User: The target is an Mtc1 family protein: MATWTWRFEKSDGAETEPAVEPEEFTTQGDAESWLGEYWKPLLAGGAEQVRLFEDATEIYGPMSLKAAEEA
The starting design is a 77-residue minibinder: MSSSGRRRLLRRILRRLKRRVKIAYLKIANLVRRIYKRYFKGSSRGKRVYTAITKGLVEMLEMATEIIDALIEMLKD
Where do they meet?

Model: The site spans the target's helical stretch from G29 to K40, the strand residue Y60, and the segment from P62 to A71. The binder's first helix supplies most of the contacts, while its second reaches target A71. All structures and binding outcomes here are computational estimates, not measurements.

User: What does R19Y do in the binder's first helix?

Model: Predicted binding is essentially unchanged. Arginine rests against target S33, and tyrosine extends that contact to G36 and E37. Binder I23 gains target L35, but binder Y25 loses target W39, so the changes may offset each other. The starting sequence remains the working design.

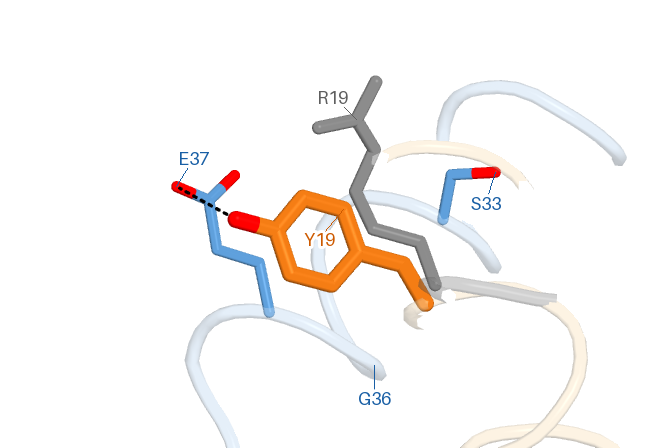
R19Y beside target S33, G36 and E37, with the old side chain gray, the new one orange and target residues blue. Each close-up shows one of several predicted models, with close polar atoms joined by dashes; the text follows the consensus of the predictions, so the two can differ.

User: What about R19L together with N30M?

Model: This variant ranks worse and is dropped. Binder R19 lay against target S33, while N30, on the same helix, touched target M63 and S64 and hydrogen-bonded to the S64 backbone. Methionine's side chain cannot donate that bond, a possible cause, but the variant has no reliable pose and the edits cannot be separated.

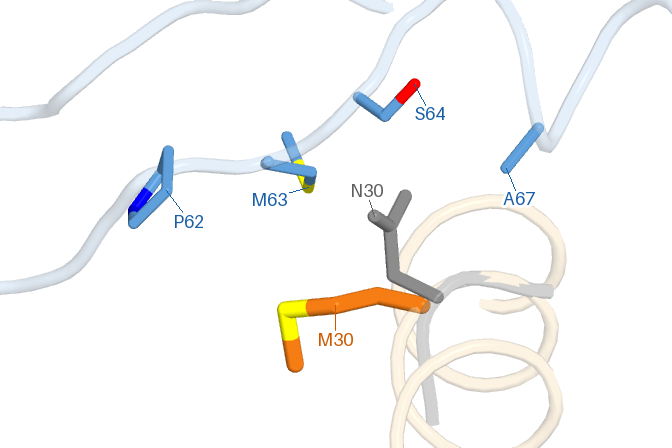
N30M overlaid on the earlier design's pose, near target P62, M63, S64 and A67.

User: And R20P with L26V, both in the first helix?

Model: Predicted binding is reduced. Binder R20 bonded to the target's G29 backbone and paired with E32, while binder L26 sat against target L35, W39 and A68. The new placement is uncertain. Proline may disrupt the helix, and valine may be too short for that hydrophobic patch.

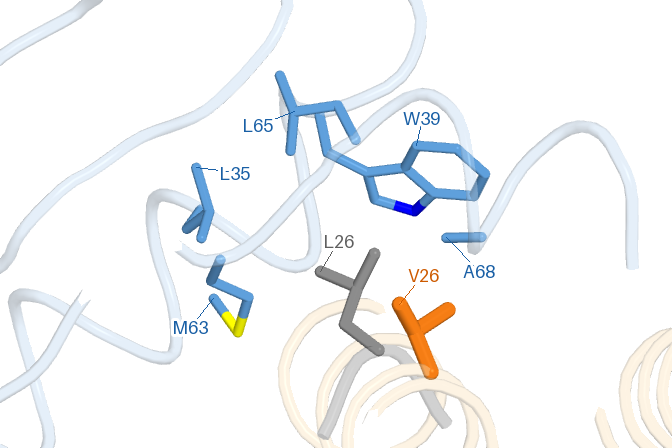
L26V overlaid on the earlier pose, with target L35, W39, M63, L65 and A68.

User: How does T54Q fare in the second helix?

Model: It ranks far better and becomes the working design. Threonine touched target A71, whereas glutamine only grazes A67 and A68. Elsewhere, binder I23 gains target L35, binder T51 reaches target A71, and binder R33 forms a salt bridge with target E70. Binder R20 and Y25 lose their links to target E32 and A68, respectively. The benefit may come from the interface resettling more than from glutamine's own contacts.

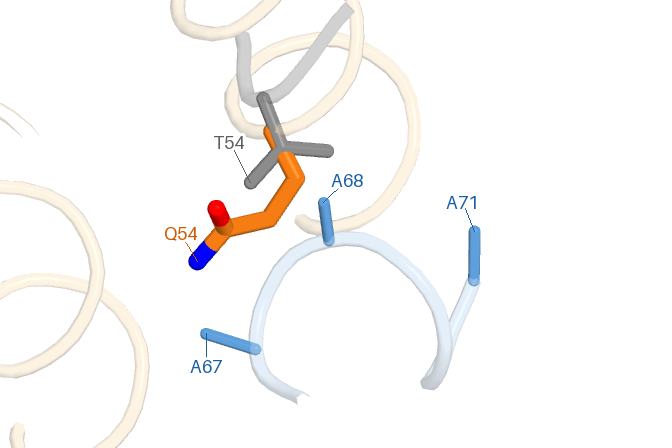
T54Q with target A67, A68 and A71.

User: What happens with L26F and T51K?

Model: Predicted binding is greatly reduced. In the working design, L26 nestles against target L35, W39 and M63, and binder T51 meets target A71. No dependable pose emerges for the variant. The aromatic ring may crowd the patch, though lysine could also contribute.

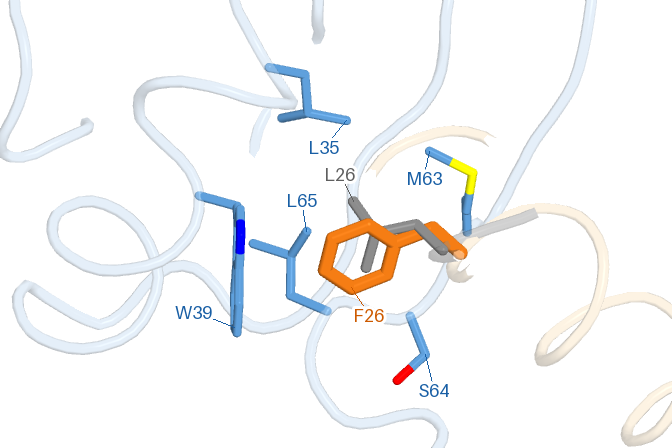
L26F among target L35, W39, M63, S64 and L65.

User: What does K27G do in the first helix?

Model: The variant ranks far worse. Lysine formed a salt bridge with target E32 and leaned on Y60, linking both parts of the site. Glycine offers neither charge nor reach and tends to loosen helices, which may explain why the binder cannot be placed confidently.

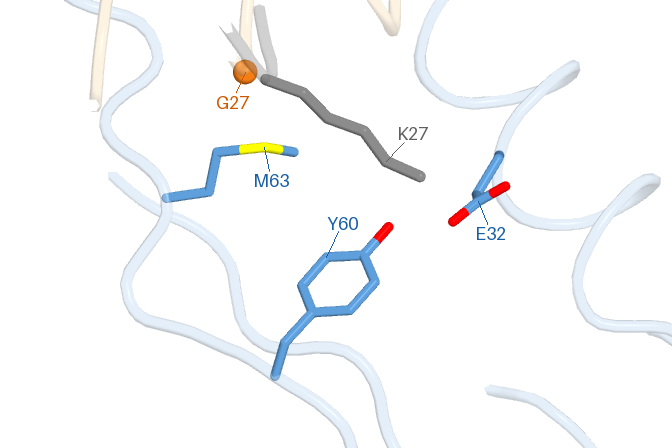
K27G with target E32, Y60 and M63.

User: And N30Q?

Model: It is predicted to bind far worse. Asparagine fitted against target M63 and S64 and bonded to the S64 backbone; with glutamine, the pose is unresolved. Both carry an amide, so the extra length probably matters this close to the target's main chain.

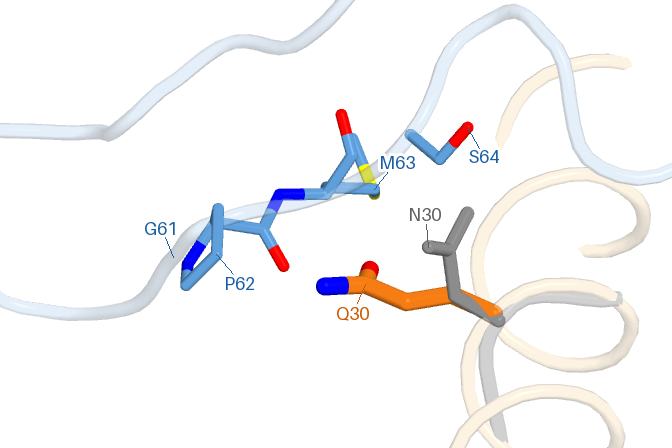
N30Q overlaid on the earlier pose, beside target G61, P62, M63 and S64.

User: What about L61G in the second helix?

Model: It ranks worse. Neither residue touches the target consistently, but binder T51 loses target A71. The effect is probably indirect, with leucine supporting the binder's helical fold better than glycine.

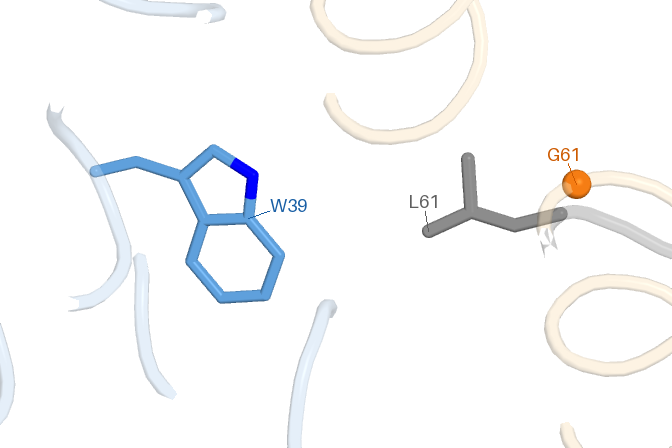
L61G shown with target W39.

User: How do Y25F and Y50Q, one on each helix, fare together?

Model: Predicted binding is sharply reduced. Binder Y25 lay against target W39, whereas phenylalanine meets A68, and binder position 50 gives up a faint touch on target A67. Binder R20 gains bonds to target G29 and E32, but binder L26, R33 and T51 lose target M63, E70 and A71, respectively. Either tyrosine may help seat the binder.

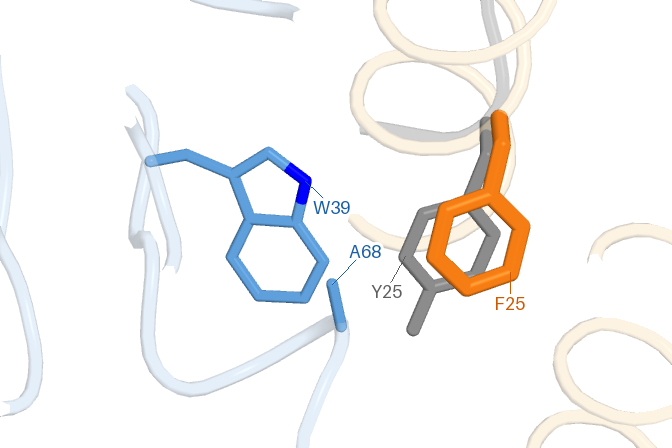
Y25F with target W39 and A68.

User: What does R16E do in the first helix?

Model: Predicted binding is greatly improved, so R16E joins T54Q in the working design. Arginine had no stable target partner at this stage, while glutamate hydrogen-bonds to target S33. Binder R20 also gains a bond to the target's G29 backbone and a salt bridge with E32. Removing a positive charge one turn from R20 may help that arginine settle.

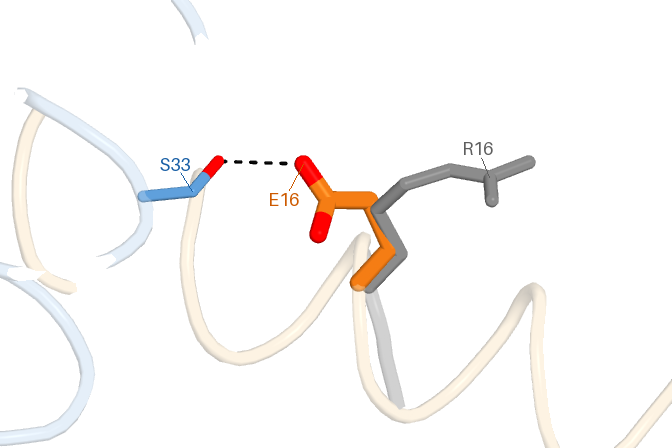
R16E beside target S33.

User: And L26N?

Model: This one ranks far worse. Leucine was surrounded by target L35, W39, M63 and L65, and the variant has no trustworthy pose. Asparagine is similar in size but polar, likely a poor match for these hydrophobic side chains.

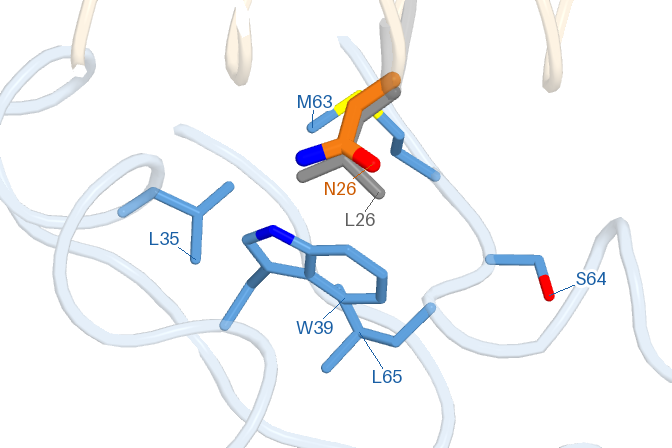
L26N overlaid on the earlier pose, among target L35, W39, M63, S64 and L65.

User: What about R20K?

Model: Predicted binding is about the same, and the working design keeps R20. Lysine preserves the hydrogen bonds to target S33 and the G29 backbone, but not the salt bridge with E32. That suggests the hydrogen bonds matter more here.

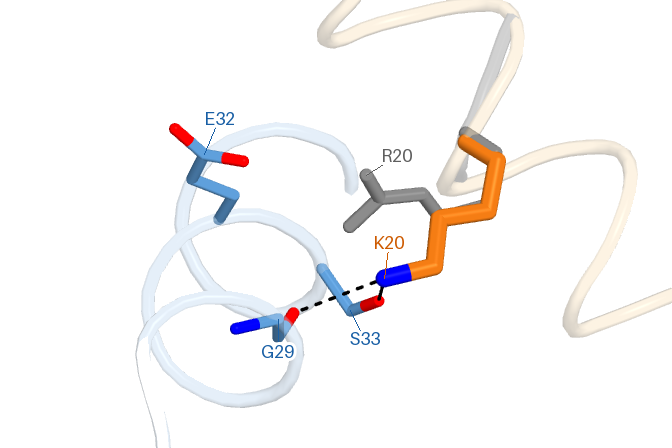
R20K with target G29, E32 and S33.

User: How does S4R with A29K do, both in the first helix?

Model: The pair is predicted to bind far worse. Binder position 4 makes no lasting target contact either way. Binder A29 just brushed target A67, whereas lysine bonds to the target backbone at S64 and K66. Meanwhile, binder R33 loses target S64, A67 and E70. The long lysine may displace this neighbor, although its effect is not isolated.

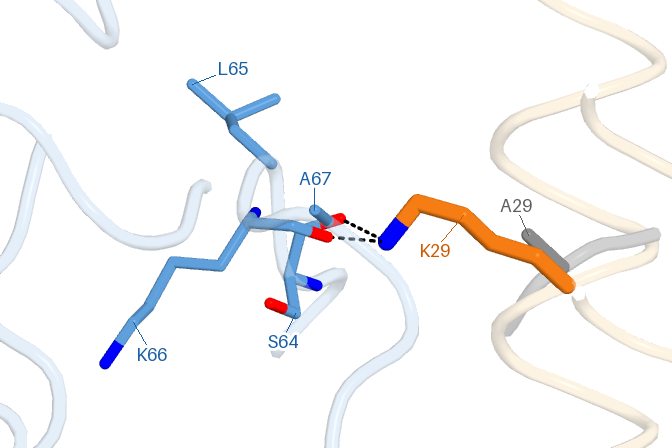
A29K near target S64, L65, K66 and A67.

User: And R20H?

Model: Predicted binding is reduced. Arginine's bonds to target G29, E32 and S33 disappear, and histidine finds no consistent partner. Being shorter and mostly uncharged, it probably cannot do what arginine and lysine both do here.

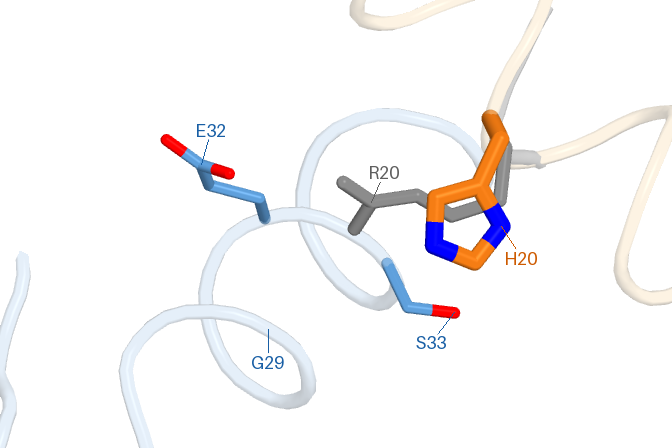
R20H with target G29, E32 and S33.

User: What happens with K22E and R33M in the first helix?

Model: The variant ranks better, and both edits enter the working design. Glutamate keeps lysine's contact with target G36 and adds a hydrogen bond to W39, whose ring NH is a natural donor. Methionine gives up arginine's salt bridge with target E70 but lies along S64, A67 and E70. Either edit, or both, could account for the gain.

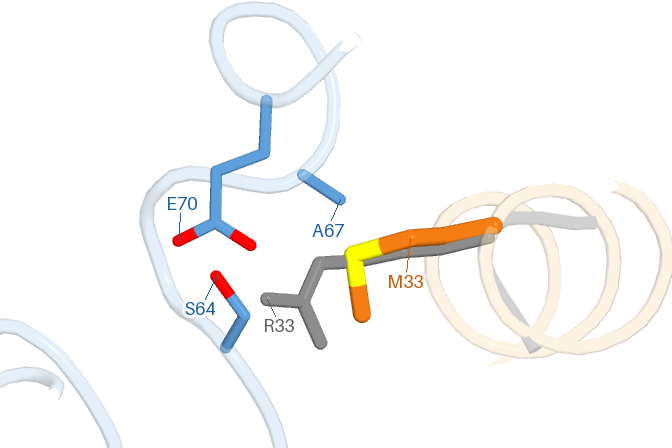
R33M beside target S64, A67 and E70.

User: What about L26M with Y36I, on that same helix?

Model: Together they rank far worse. Methionine keeps target W39, M63 and L65 but trades L35 for A68, and binder position 36 loses a slight touch on target A71. Binder R19 and R20 add packing on target G36 and G29, yet binder Y25 loses target W39, and binder M33 loses target S64 and A67. Leucine's branched shape may fit better, though Y36I could share responsibility.

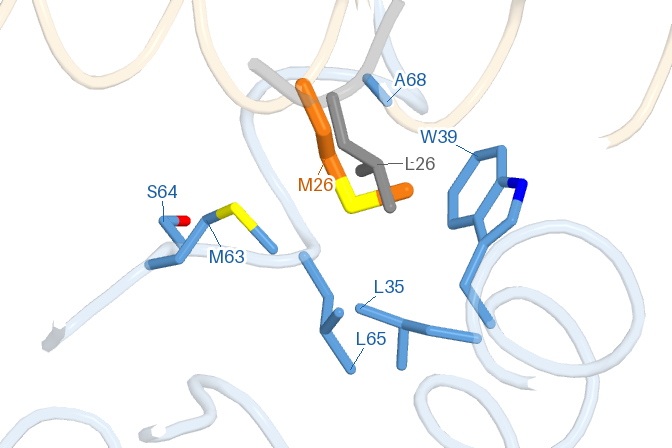
L26M among target L35, W39, M63, L65 and A68.

User: And R19H with N30Q?

Model: Predicted binding is strongly reduced. Histidine keeps target S33 and E37 and adds G36, but lacks arginine's salt bridge with E37. Glutamine retains target M63 and the S64 backbone bond while losing the packing against S64. Binder E22 gains packing on target W39, and binder R20 loses its bond to target S33. Since N30Q alone ranks far worse in an earlier background, it is the likelier cause.

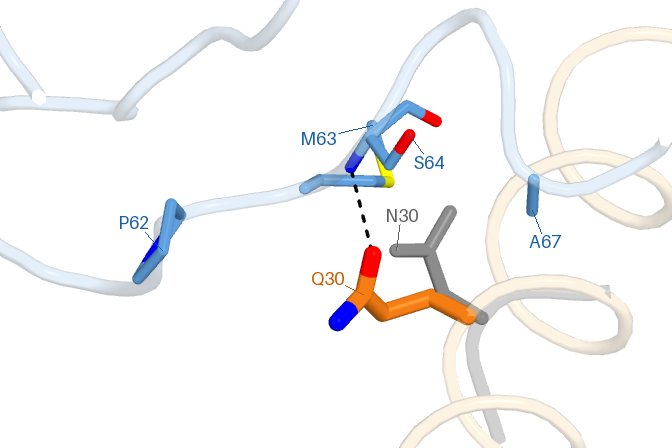
N30Q with target P62, M63, S64 and A67.

User: What does Q54M do?

Model: It ranks about level, so Q54 stays. Glutamine now rests on target A68, and methionine spreads across A67, A68 and A71. The contacts do not explain why this broader packing brings no predicted gain.

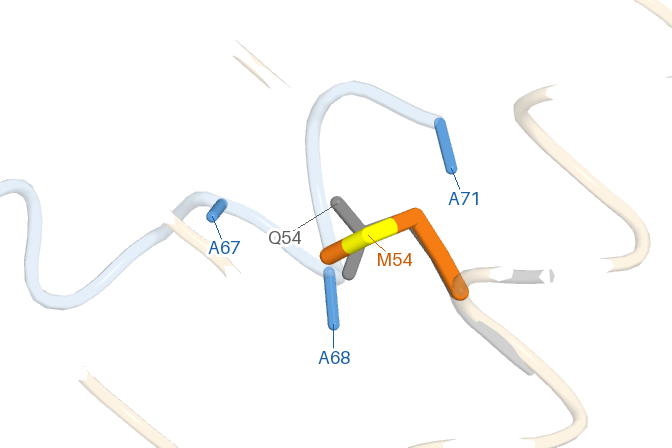
Q54M with target A67, A68 and A71.

User: Which design is best overall?

Model: The one carrying R16E, K22E, R33M and T54Q, which ranks far better than the start and has a confidently predicted interface.
Its sequence is: MSSSGRRRLLRRILRELKRRVEIAYLKIANLVMRIYKRYFKGSSRGKRVYTAIQKGLVEMLEMATEIIDALIEMLKD

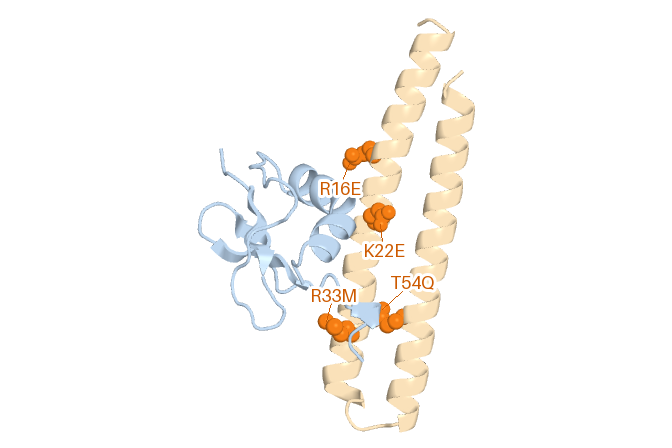
The whole final complex, with the target pale blue, the binder pale orange and side chains that differ from the start as orange spheres.

User: What does this target want from a binder?

Model: The predictions favor a first helix centered on L26, K27 and N30: leucine for the target's hydrophobic L35, W39, M63 and L65, lysine to span target E32 and Y60, and a short amide for the target's S64 backbone.

Around that core, they favor glutamate at binder position 16 for target S33, and arginine or lysine at binder position 20 for target G29 and S33. Binder E22 and M33 are favored as a pair. On the second helix, glutamine at 54 ranks well above threonine, and methionine does about as well as glutamine.

They disfavor a polar asparagine at binder position 26, and valine, phenylalanine and methionine there all rank lower too, though only alongside other edits. They also argue against longer side chains at 30, histidine at 20, glycine at 27 or 61 and, less certainly, proline at 20, lysine at 29 or replacing the tyrosines at 25 and 50 together.